# Side-chain choices in a minibinder for UPF0102 protein LUCI_0840

The target is UPF0102 protein LUCI_0840, from Bacillota.

Target sequence: MNRSALGDVGEAAAAQFLSDAGYRILQRKYRTKTGEIDIIALDKRVLVFIEVKARRSTRYGTPSEAVDYYKQRKIINTALCYLNQTHNPQAEIRFDVVEVYLDPFNKGKCNHIINAFGD

Starting binder sequence: MVFVVVVLLGRSPTGLRAFLVEVEVRSARDPEEVERARREAERRIEEIARERRLRPRAIPRLEIREV

Folding the sequences together gives this model.
């Protein structure tokens, strides 16, 4: 499975996990010229921008890595483009990470990190 | 038409609040005019932050777009 296919499986697992948790999925793979947001969802009135980190690791206890500063800036800028494009001049927003750990059978466990960045 | 769009991200008790302010630009190729629009947008953002008792989380982003 190439990196694009791994990412797609992870994103689908994250979307299902969020939907099961009561989030309304608004959009997936929102793209601009300068960035992409994997999942945009609604948690009640809060607009949540989600970065999905998918991995196929057989190492137990491998530490998750934070979204690096450069990528955080790209996601934030892309989210602001979304707010402008959808005419949301005032919004309550949040930036989350969903880590997806896939076994060889593409069964995934999700770790949801609420408020992962944006401060 | 061309606008400067400045965004304030402020911390609130329930998370982050985003405010977008648009200021019209007469000439996008004139750096002084773009800077005037930016300063005006930032002034309005500072008023919003003060009125709502918000502390900015990020520097407002300048974005020029044509409508």

All structures and binding outcomes described here are computed predictions, not measurements.

## The binder's second and third strands

The first candidate carries R17F, and the predicted outcome for engagement of the target is essentially no change. The starting design has no reliably modelled position on the target, and exchanging a charged side chain for an aromatic one on its second strand does not supply one. The start remains the running best.

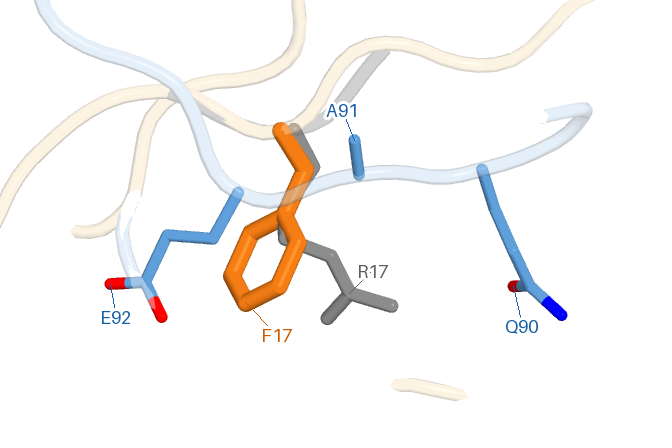
R17F near target Q90, A91 and E92, with the old side chain gray, the new one orange and target residues blue. Only one of the repeated predictions is pictured each time, with dashes for its possible hydrogen bonds; the text counts only contacts that most of the models share.

In this model, L16V appears to leave the binder worse at binding the target. Valine is shorter than leucine and branches closer to the backbone, but neither design docks convincingly, so contacts cannot explain the loss.

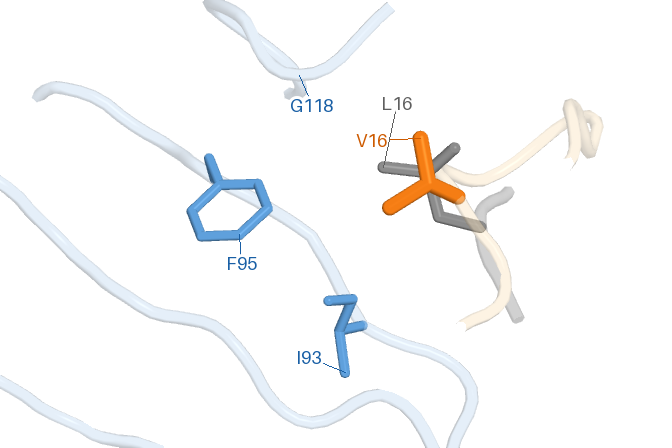
L16V near target I93, F95 and G118.

R57I, on the third strand, is predicted to be beneficial for binding relative to the running best. The binder now takes a defined position, with I57 resting against target D119. Isoleucine is no obvious partner for an acidic residue, so its preference for strand conformations may matter more than this contact. R57I is carried forward.

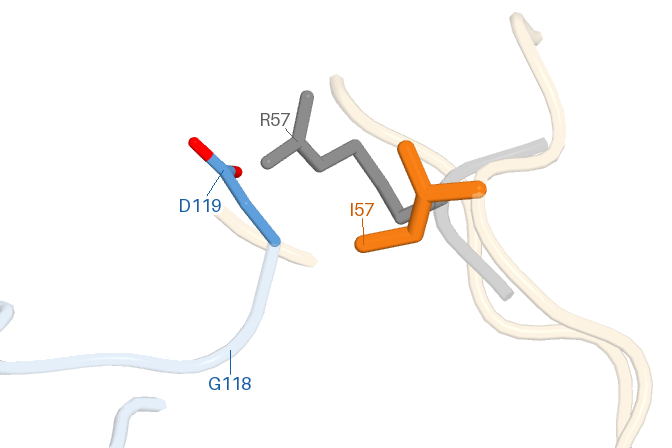
R57I near target G118 and D119.

## Along the target helix

The computed outcome of R65N is little or no change in engagement. On the binder's fourth strand, R65 hydrogen-bonds to target N84 and lies against both N84 and H87, whereas the shorter asparagine only grazes N84. Binder L9 also loses its packing with target L80, and binder A18 with target I93. The contacts do not explain why this costs so little, and R65 stays.

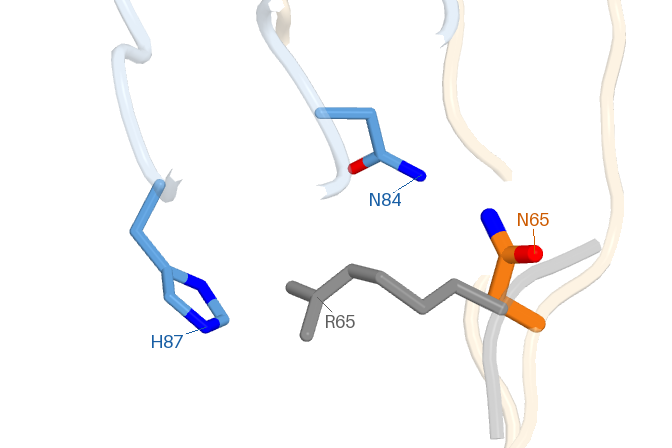
R65N near target N84 and H87.

L9F appears to leave the modelled binder worse at binding. L9, on the first strand, nestles against target L80 and I93, bridging a helix and a strand. With phenylalanine the docking becomes uncertain, suggesting that this hydrophobic space does not readily accept a rigid ring.

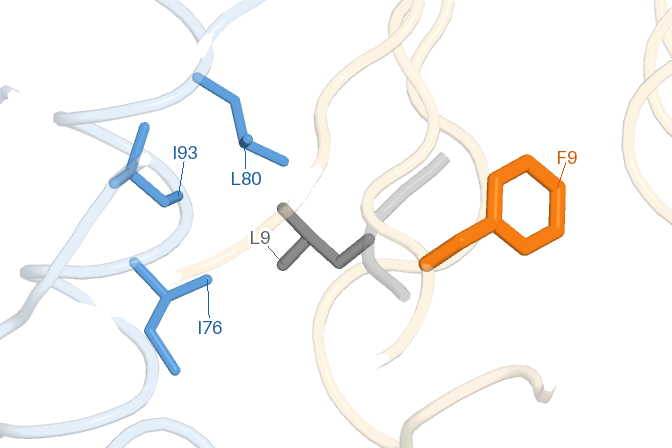
L9F laid onto the earlier design's pose, near target I76, L80 and I93.

E63A is expected to be about neutral for binding. This binder loop glutamate only brushes target C81, and the alanine is similarly marginal at target N84. The side chain probably contributes little, and the running best is unchanged.

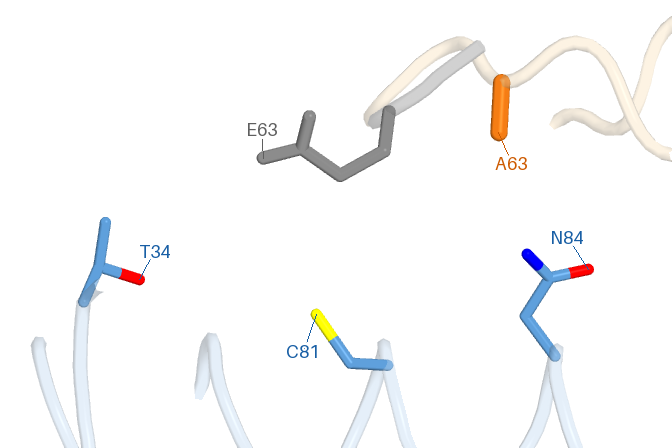
E63A near target T34, C81 and N84.

## The strand pairing and its surroundings

For L16M, the predicted outcome is a loss of engagement. In the running best, L16 forms a backbone hydrogen bond with the backbone of target I93, while its side chain meets I93 and F95. Methionine is also hydrophobic, yet gives no dependable placement, perhaps because its flexible, unbranched chain fills the site less well.

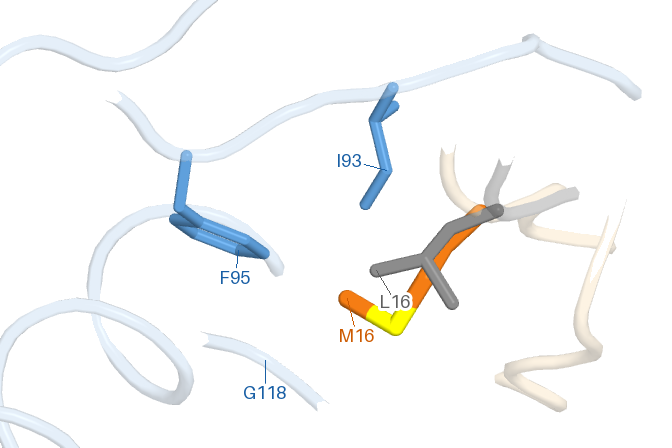
L16M near target I93, F95 and G118.

In this model, L16F probably leaves the binder worse at binding, though the result is not certain. Leucine's fit against target I93 and F95 gives way to an unresolved docking. The ring may be too bulky to sit beside paired backbones.

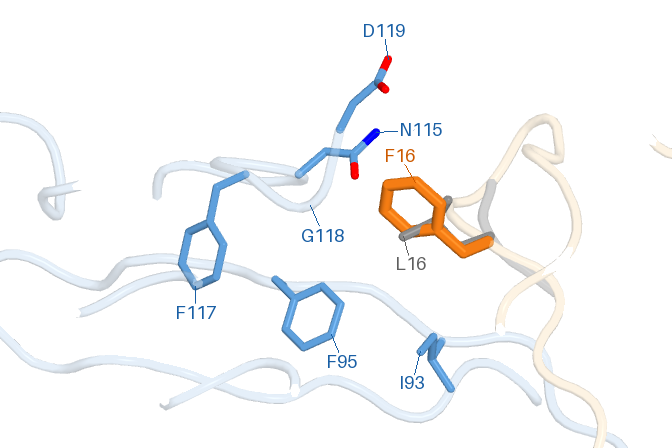
L16F near target I93, F95, F117 and G118.

A18V is predicted to be detrimental to binding. Binder A18 pairs its backbone with that of target A91 and tucks against target I93. Valine adds two methyl groups, and the candidate has no clear binding mode. Since valine generally suits strands, crowding is the likelier cause.

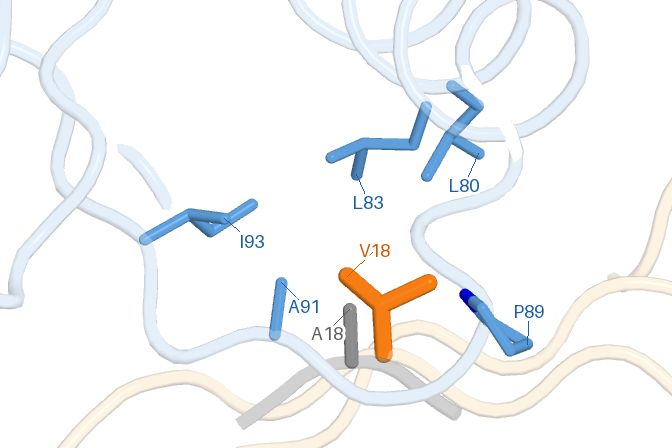
A18V near target L80, L83, A91 and I93.

The modelled outcome of L16P is a loss of engagement, with no well-defined complex. Proline lacks an amide hydrogen and restricts the backbone, so it plausibly disturbs both the pairing with target I93 and the packing against target F95.

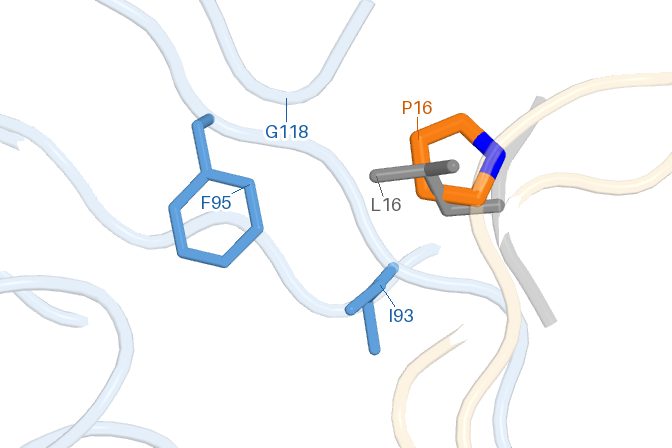
L16P near target I93, F95 and G118.

In this model, A18L appears to leave the binder far worse at binding. Alanine's close approach to target A91 and I93 is replaced by an uncertain docking. A side chain as large as leucine probably holds the two strands too far apart to pair.

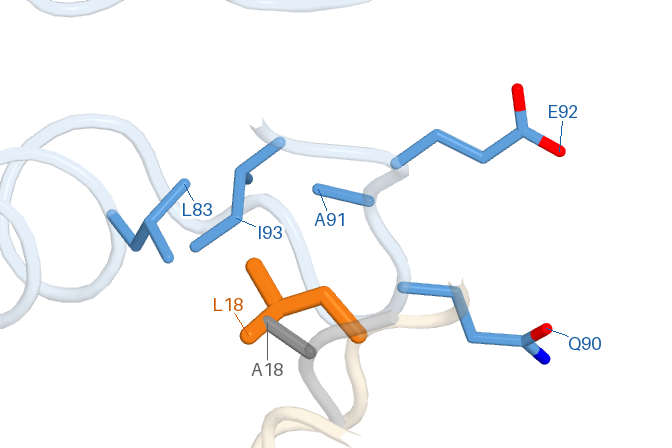
A18L laid onto the earlier design's pose, near target L83, A91 and I93.

L16V, now in the R57I background, is predicted to be detrimental to binding. The binder's placement becomes unreliable. Valine may be too short to reproduce leucine's contacts with target I93 and F95, so hydrophobicity alone seems insufficient here.

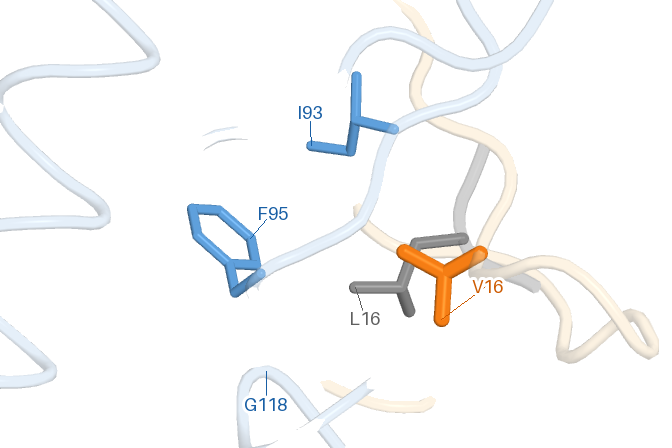
L16V near target I93, F95 and G118.

For R65H, the computed outcome is a loss of engagement. Arginine reaches target N84 and H87, while the histidine candidate finds no settled position. Asparagine gives up most of the same contacts without a clear penalty, so the difficulty may lie in accommodating the rigid histidine ring.

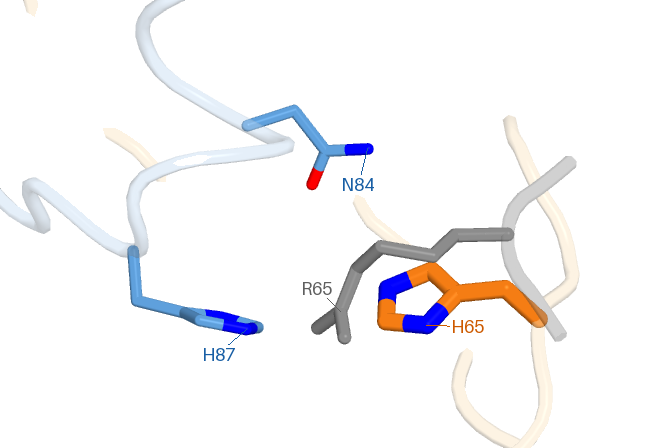
R65H near target N84 and H87.

A18I appears to leave the modelled binder much worse at binding, with no trustworthy arrangement against target A91 and I93. All three larger side chains tried at binder position 18 do poorly, leucine and isoleucine more so than valine. That trend suggests room for little more than a methyl group. The running best still carries only R57I.

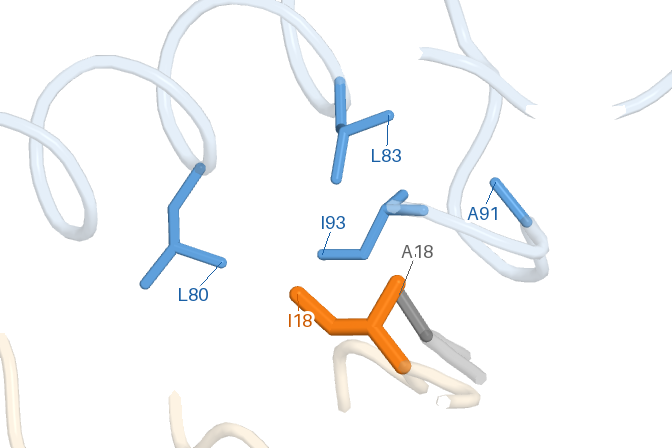
A18I near target L80, L83, A91 and I93.

## The face of the binder's sheet

Relative to the running best, P60V is predicted to be strongly beneficial for binding. P60, on the binder's third strand, makes no consistent contact with the target, whereas valine lies against N77 and L80 of the target helix. Elsewhere, binder L9 gains contact with target F95, binder R17 hydrogen-bonds to target Q90, and binder L62 meets target N84 as binder V5 leaves it. Valine offers both a strand-compatible backbone and a branched nonpolar surface, and either could contribute. P60V is carried forward.

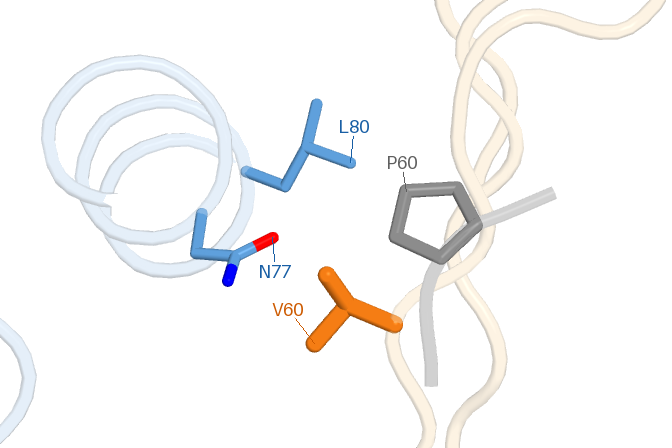
P60V near target N77 and L80.

The modelled outcome of L16F, applied to R57I+P60V, is a large loss of engagement. Binder L16 here contacts target G118 as well as I93 and F95, and keeps its backbone hydrogen bond to I93. With phenylalanine the complex is poorly defined, again suggesting that the ring does not fit.

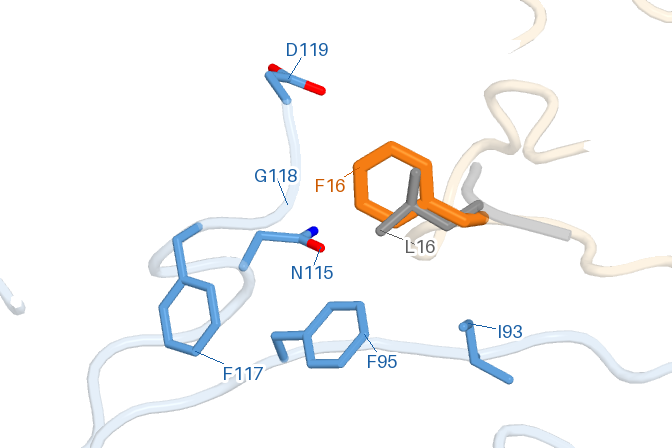
L16F near target I93, F95, F117 and G118.

In this model, V7G appears to leave the binder far better at binding. V7, on the first strand, presses against target L80, which glycine scarcely reaches. Its neighbours gain, however: binder V5 returns to target N84, binder L20 meets target L83, and binder L9 trades target L80 for I76. Removing the side chain may let the helix settle more closely onto the sheet, outweighing glycine's usual cost in a strand. V7G is carried forward.

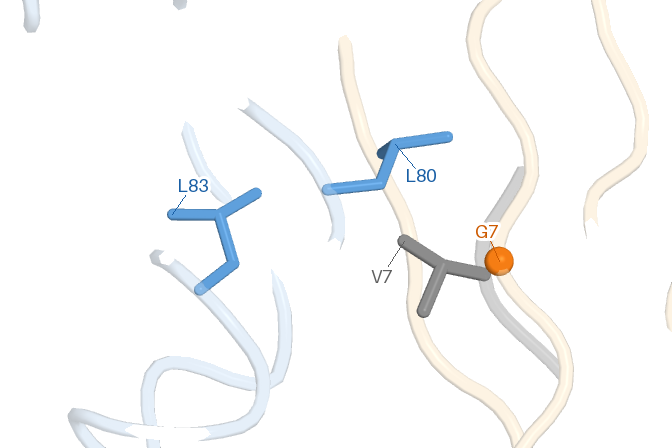
V7G near target L80 and L83.

A58Y is expected to be detrimental to binding. Alanine on the binder's third strand only skims target R73 and I76. Tyrosine makes fuller contact with both, and binder R11 gains packing with target D119. However, the backbone of binder I57 loses its hydrogen bond to target R73, and binder V60 separates from target N77 and L80. The ring seems to gain its own contacts by levering the strand away from the helix.

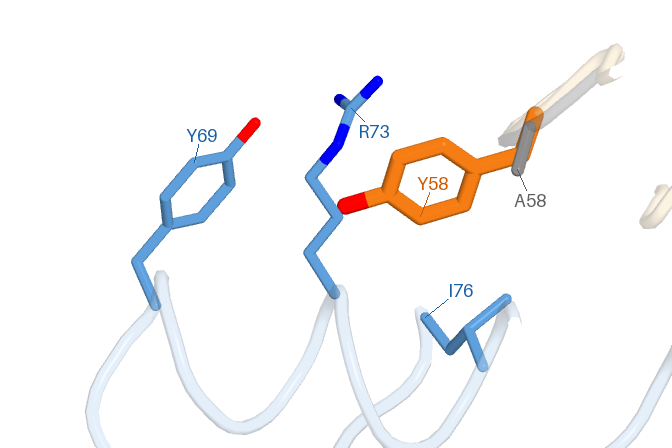
A58Y near target Y69, R73 and I76.

For G7Q, the predicted outcome is a large loss of engagement. Where glycine hardly meets target L80, glutamine lies against it and hydrogen-bonds to its backbone. Yet binder V5, L20 and V60 lose their packing with target N84, L83 and N77, respectively. Like valine, glutamine at this position probably acts as a spacer between sheet and helix.

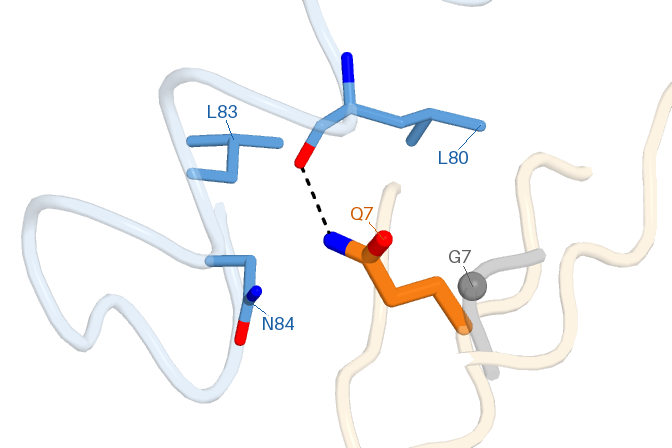
G7Q near target L80, L83 and N84.

## The interface as a whole

The best design in the series is V7G+R57I+P60V, which is predicted to bind far better than the start and has a confidently modelled interface.

Final binder sequence: MVFVVVGLLGRSPTGLRAFLVEVEVRSARDPEEVERARREAERRIEEIARERRLRPIAIVRLEIREV

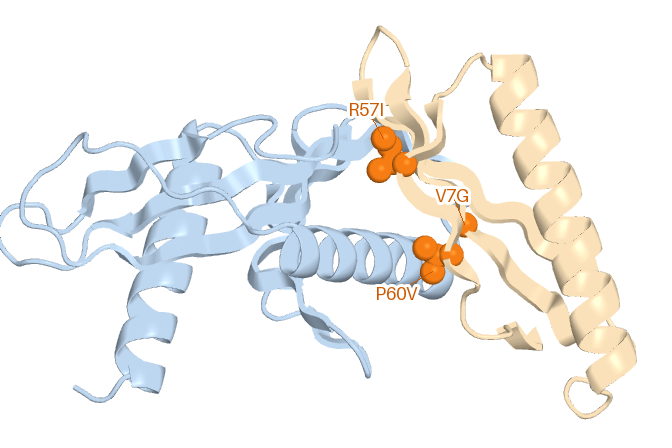
The whole final complex, with the target pale blue, the binder pale orange and the side chains that differ from the start as orange spheres.

The predictions favor a binder that pairs one strand with the target and lays its sheet against the neighbouring helix. Binder L16, A18 and L20 make backbone hydrogen bonds with target I93, A91 and P89, respectively. Position 16 does best with leucine, which also meets target F95 and G118, and position 18 with the small alanine. Leucine is preferred to phenylalanine at position 9, where it contacts target I76, I93 and F95.

Against the helix, the predictions favor glycine at binder position 7, apparently to leave room for target L80, and valine over proline at position 60. Binder V5 and L62 add further packing there. Isoleucine is preferred to arginine at position 57, whose backbone hydrogen-bonds to target R73. Polar contacts complete the interface, including a salt bridge from binder R11 to target D119 and a hydrogen bond from binder R65 to target H87, although R11 is never varied and R65 can give way to asparagine in an earlier background.

The models disfavor larger side chains at binder positions 7 and 18, every tested replacement for L16, and the rings tried at positions 9, 58 and 65. On this surface, added bulk is best avoided wherever its new contacts come at the expense of those its neighbours already make.